# Nanobody variants against a Spirosoma HTH LytTR-type domain-containing protein

Target, an HTH LytTR-type domain-containing protein from Spirosoma: MNHRPFSLARQVCYLSGEQNYTWTHLLSGYRDLRRGPLALVAQYYPSFLRIHKQYVINPEYLLQIHQQTRSQKRPLFDVELVGGVRLPIAQSRVYTLLPVLQSMLQRNQSQTCSRSCRKAKKTNQILI

Starting nanobody, numbered sequentially along the chain as is the target: EVQLVESGGGLVQAGGSLRLSCVASGITNGYGWFAWYRQPPGNERDWVATIRGRRTFEADSVKGRFTVSRDNAKNTLYLQMNSLEPEDTATYYCWDNNLDIWGQGTLVTVSS

Predicted complex (target, then binder):
């Protein structure tokens, strides 16, 4: 059996569970299959947030939260991650997670703006 | 097998302070997501504050009044509640995201 180290957290976009196996989905588009159920593999990525029985996301790559309009009385939500990835928030977790996700999204947007401004300055490009 | 136990609730007058504790068995606080929620009598649970590592997030209704923190040596999360108002009356719960487990809660009553 190969004892490969887990990919660095910054390289991983999200985890998805498949019975006793877990896919690590890299930003590169590569998928790496690991033995173990999702909760076990997620222990190697403690900064990641579980949003569904089958999905654990890297919150640094959260771009948006979308409300689905299929149900007027019990709306469904999903998250959008970098690279066009859309994943559902489990219905049972919506009320628990939505405020946390909204707070993280606000923080990510603030950091992204600051980084963009800093990058422009460092490249000696004058951007207003 | 993993348990969360809240403590520190009680009766306090408006304007007062309390510190809640959440002790986690078998959980390393430095590596996971924990949150505080509260359930006012007859209402749904509302999010209060979240911590992961050194990052903290607070609901707008408690910003500037409540501070979430942790003690790495004791696997204990704290919620420091200042300038308490009667609307803060609720049962306060600790939650572990990965395991989706809750403590039994600790009641905070703020009298006017």

All structures and outcomes here were computed rather than measured, and real binding may differ.

## CDR3 at the interface

With N97F applied to the starting design, the first baseline, predicted binding was reduced. The binder's N97, in CDR3, had rested against target L49 and R50 and hydrogen-bonded to the R50 backbone. Phenylalanine cannot make that side-chain bond, which may have mattered, although the variant could not be placed reliably enough to tell.

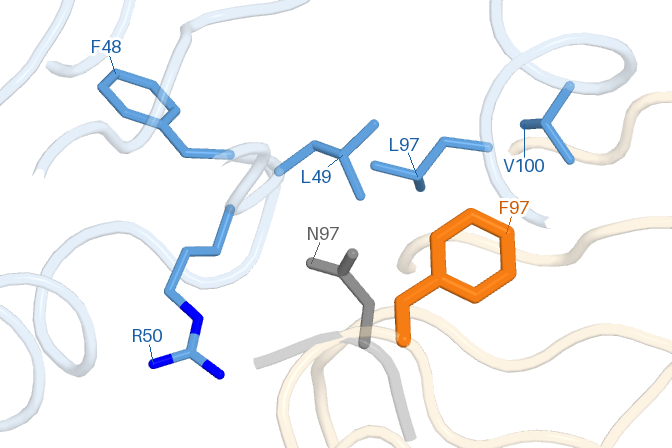
N97F beside target L49, R50 and L97, with the old side chain gray, the new one orange and target residues blue. Dashes in these pictures mark polar contacts in a single prediction; the text counts only contacts that most of the models share.

When the binder acquired W95T, the modelled complex became less stable. This CDR3 tryptophan had lain against T96 and L97 on a target helix. The variant's position was uncertain, but threonine is probably too small to cover the same surface.

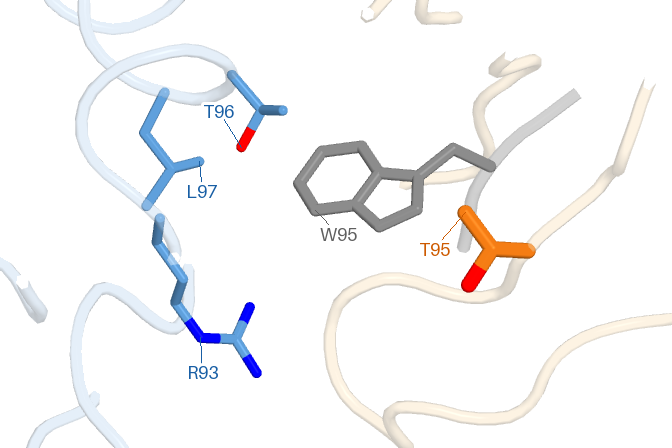
W95T beside target R93, T96 and L97.

Relative to the baseline, N97R weakened the predicted interaction, and no dependable binding arrangement emerged. The swap put a long, positive side chain where asparagine had met target L49 and R50. With target R50 and R93 also positive, this region may be a poor home for another arginine.

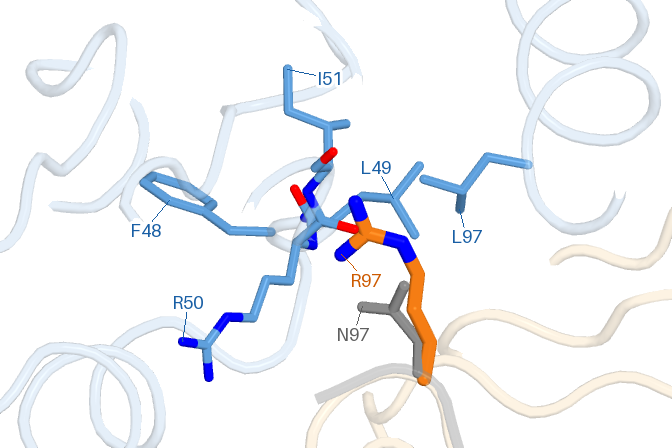
N97R laid onto the earlier design's pose, near target L49, R50 and I51.

Expected affinity declined with G32N+N98I+D100L, and the docking became uncertain. The binder's G32, in CDR1, had only grazed target P46. In CDR3, however, N98 had hydrogen-bonded to the backbone of target A39, and D100 had formed a salt bridge with target R93. Hydrophobic side chains can do neither, a plausible cost, though no single swap could be blamed.

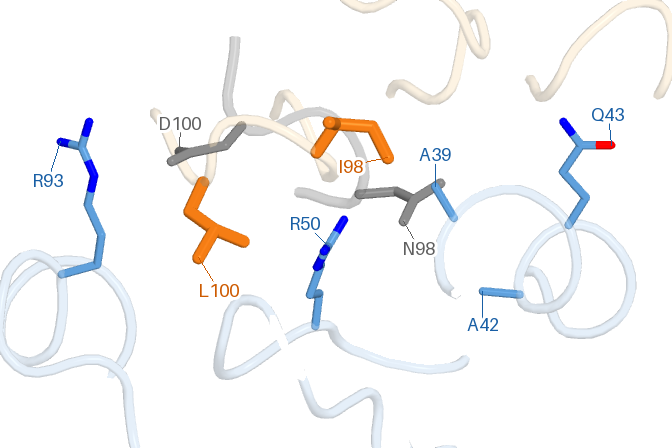
N98I and D100L with target A39, R50 and R93.

## CDR1 and the neighboring loops

With Y31F+W33N+N97E applied, predicted binding fell, and the model found no trustworthy placement. In CDR1, W33 had hydrogen-bonded to the backbone of target S47 and F48 while touching S47, L49, P59 and M104. Asparagine offers far less surface for such a role. The other swaps altered the binder's contacts with target P46 and R50, so the cause remained unresolved.

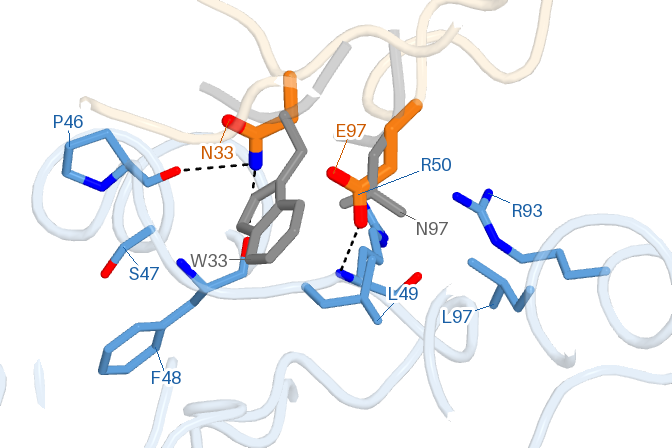
W33N and N97E among target S47, F48, L49 and R50.

When the binder acquired Y31F alone, the modelled complex was about as stable as before. Phenylalanine leaned on target P46 as tyrosine had, suggesting that the hydroxyl was dispensable. Elsewhere, binder W33 gained contact with target F48, while binder W95 lost contact with target T96. The baseline kept Y31.

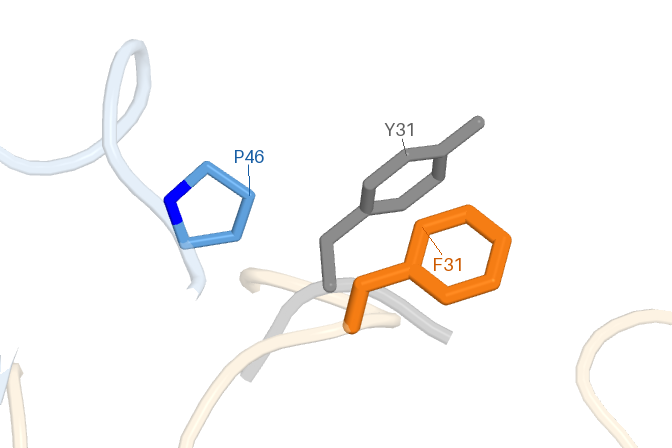
Y31F next to target P46.

Compared with the baseline, Y31L+R55N+N97D gave a weaker predicted interaction and no clear binding geometry. The swaps removed the ring beside target P46, the CDR2 salt bridge from R55 to target E60, and the amide bonded to the backbone of target R50. Aspartate resembles asparagine in shape but cannot normally donate a hydrogen bond. Any of these changes might have contributed.

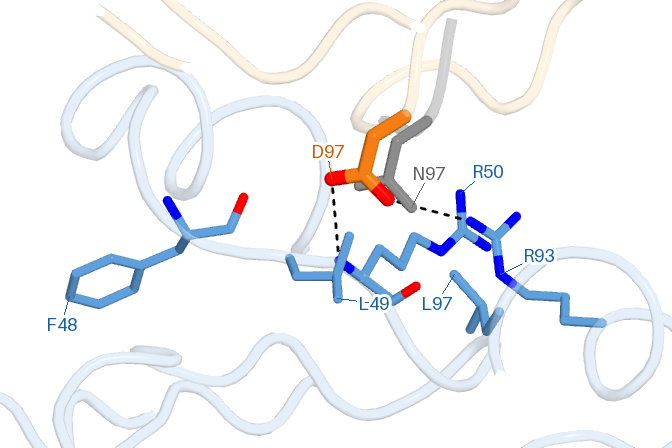
N97D near target L49, R50 and R93.

Expected affinity dropped with N98H+D100L, and the variant could not be positioned with confidence. Histidine kept binder position 98 polar but changed the shape of the group that had reached the backbone of target A39. Leucine again removed the negative charge facing target R93. That recurring loss suggested a role for the salt bridge, although D100L was never tested alone.

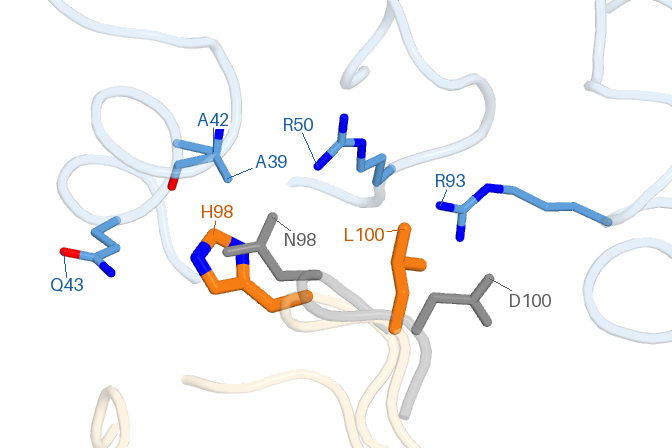
N98H and D100L laid onto the earlier design's pose, near target A39, R50 and R93.

With W33Y applied, binding was predicted to be reduced, and the arrangement of the complex was uncertain. Tyrosine is aromatic, but it has a smaller ring system and a differently placed hydrogen-bond donor. Tryptophan's particular shape probably let it bond to the backbone of target S47 and F48 while also reaching L49, P59 and M104.

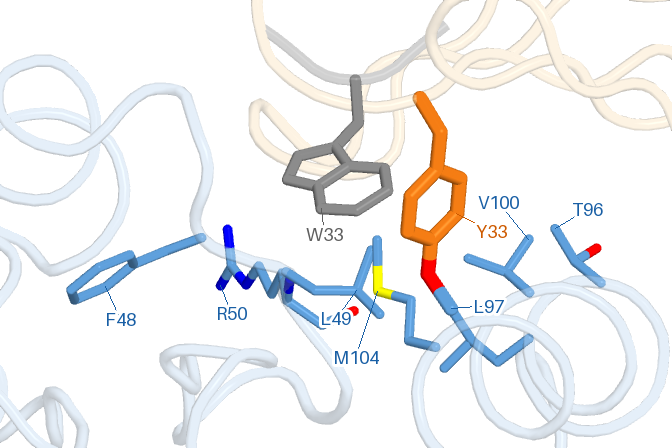
W33Y among target F48, L49, V100 and M104.

Once the binder acquired Y31R+N97S+N98E, the modelled complex was less stable and had no well-defined orientation. Arginine replaced the ring against target P46, serine shortened the side chain beside target L49 and R50, and glutamate replaced the amide bonded to the backbone of target A39. Their separate effects were unknown, and the starting design remained the baseline.

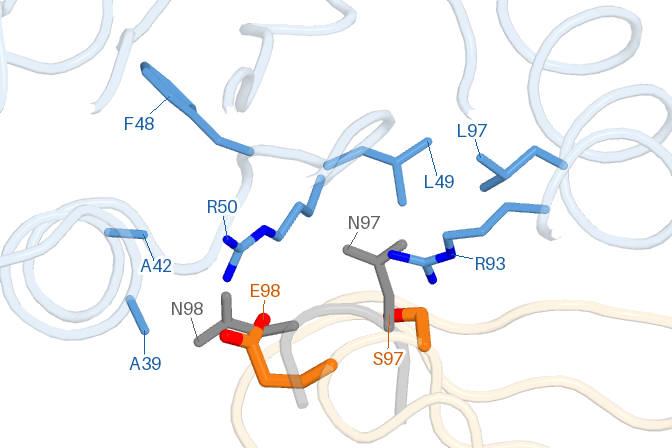
N97S and N98E near target A39, L49 and R50.

## CDR2 and the neighboring loops

Relative to the baseline, E58Y strengthened the predicted interaction. Neither glutamate nor tyrosine at this CDR2 position touched the target consistently. Some contacts even disappeared: binder W33 with target P59, binder W47 with target V100, and the backbone hydrogen bond from binder T56 to target R107. The contacts therefore did not explain the gain. E58Y was carried into the new baseline.

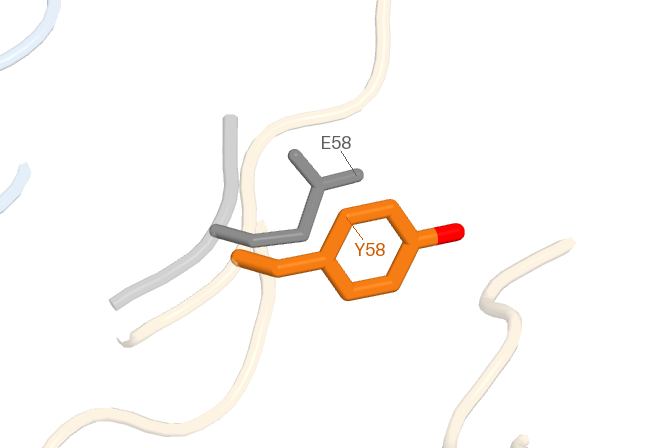
E58Y, with no target residue close enough to be drawn.

Expected affinity declined sharply with G32S+R55H, and the binder's placement became unreliable. Histidine is shorter than arginine and mostly uncharged, so it was unlikely to preserve the salt bridge with target E60. Serine added a side chain near target P46, where glycine may have allowed an unusual loop conformation. Either swap could have been responsible.

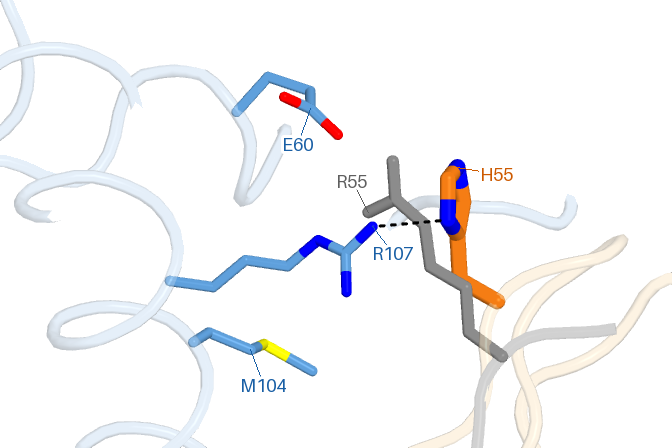
R55H with target E60, M104 and R107.

With R52S+N97Y applied, predicted binding was greatly enhanced, and both swaps entered the baseline. In CDR2, R52 had pressed against target S47, whereas serine only brushed P46 and S47. In CDR3, Y97 gave up asparagine's contacts with target R50, but its ring lay against target L49, T96, L97 and V100, and its backbone hydrogen-bonded to target R93. Binder W33 and W47 also regained their contacts with target P59 and V100, respectively, amid other shifts.

Covering this largely hydrophobic patch was a plausible source of the gain, but neither swap was isolated. The similar N97F had fared poorly in a binder lacking R52S and E58Y, so a ring alone was evidently not enough. The tyrosine hydroxyl or the surrounding sequence may have mattered.

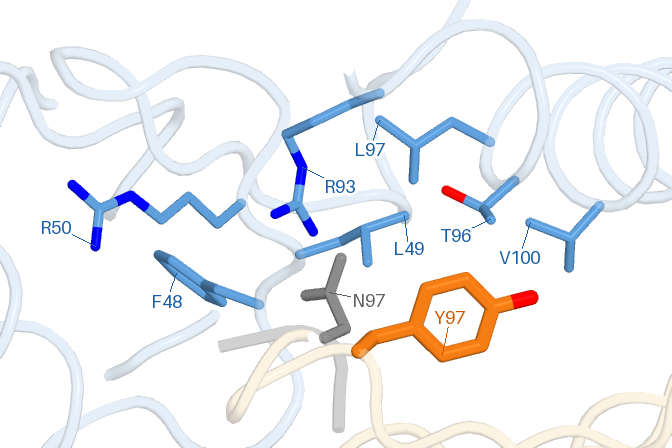
N97Y among target L49, R93, T96, L97 and V100.

When the binder acquired G53V+F57Y+D100E, the modelled complex became more stable, and all three swaps were carried forward. In CDR2, valine reached target P46 and S47, where glycine had made no lasting contact. Y57 kept phenylalanine's contacts with target V100, S103 and M104 but not R107, which binder R55 now touched. Binder R54 also met target S47. The longer E100 preserved the salt bridge to target R93 and lay along that residue. Added surface contact may explain the gain, though no swap could be credited alone.

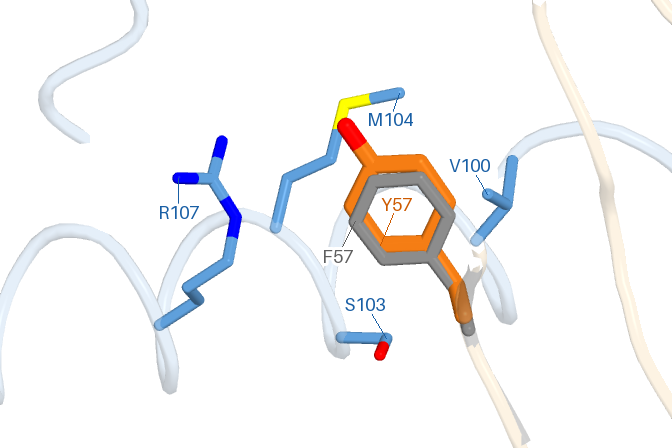
F57Y beside target V100, S103, M104 and R107.

Against this baseline, R55Y made the predicted interaction neither stronger nor weaker, and it was not kept. Arginine had paired with target E60 but sat near the like charge of target R107. Tyrosine instead hydrogen-bonded to E60 and rested against target S47 and P59, while binder R54 took over the salt bridge and binder Y57 reached R107. These gains apparently offset the loss, so a positive charge at position 55 was not essential here.

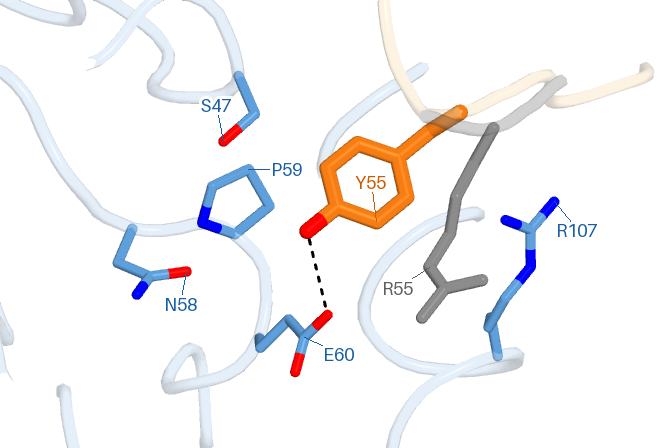
R55Y with target S47, P59, E60 and R107.

Expected affinity declined with Y57S. Serine made a hydrogen bond to target R107, and binder R54 gained a salt bridge with target E60, but the ring's contacts with target V100, S103 and M104 vanished. Covering this face of the helix seemed to be worth more than the new polar interactions.

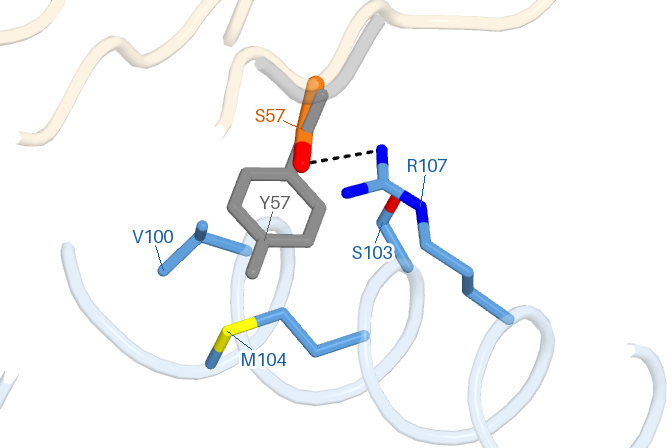
Y57S beside target V100, S103, M104 and R107.

With Y31W+R54N+Y97S applied, predicted binding was greatly reduced. Tryptophan kept the contact with target P46, but N54 scarcely reached target S47. S97 made only glancing contact with target L49, R93 and L97, losing both the tyrosine's broad coverage and its backbone hydrogen bond. This was the most conspicuous loss and fitted an important role for Y97, although the other swaps may have contributed.

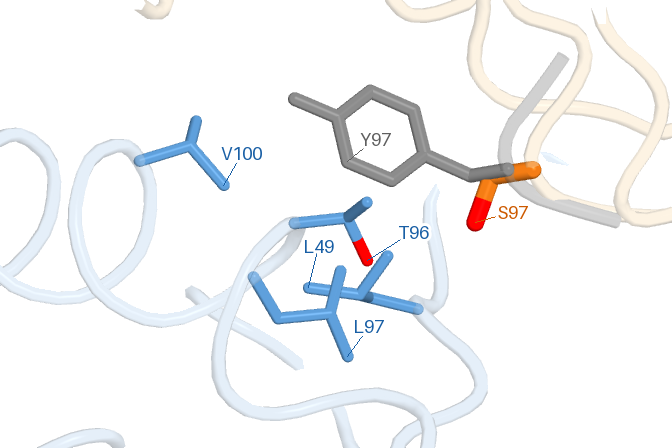
Y97S near target L49, T96, L97 and V100.

## What this target favors

The best design overall combined R52S, G53V, F57Y, E58Y, N97Y and D100E. Its modelled interface was confidently defined, and it was predicted to bind far better than the starting nanobody.

Final sequence: EVQLVESGGGLVQAGGSLRLSCVASGITNGYGWFAWYRQPPGNERDWVATISVRRTYYADSVKGRFTVSRDNAKNTLYLQMNSLEPEDTATYYCWDYNLEIWGQGTLVTVSS

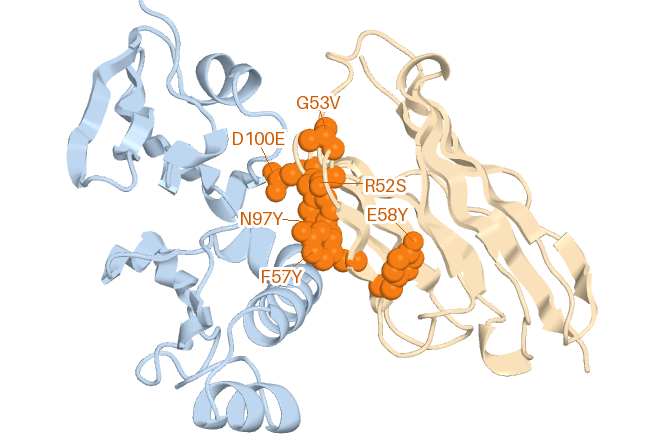
The final complex, with the target pale blue, the binder pale orange and the side chains that differ from the start as orange spheres.

The predictions favor large aromatic side chains over the target's L49 and its helical surface from T96 to M104. The clearest evidence, from single swaps, supports the binder's W33, W95 and a ring at position 57. Y97 appears to complete this coverage, though it was only tested with other swaps, including R52S. The framework's Y37, W47 and W102 also meet this helix but were never varied.

Around that surface, the predictions favor an acidic residue at binder position 100 facing target R93, and N98 was retained throughout. Position 31 accepts tyrosine or phenylalanine against target P46, with V53 adding contact nearby. Position 55 accepts arginine or tyrosine beside target E60. Y58 is favored for reasons the contacts do not reveal.

The predictions argue against shrinking the central aromatic residues, even in exchange for a hydrogen bond, and against arginine or phenylalanine at position 97 in the starting sequence. More tentatively, they discourage replacing G32 or N98, or removing the charge that pairs with target R93.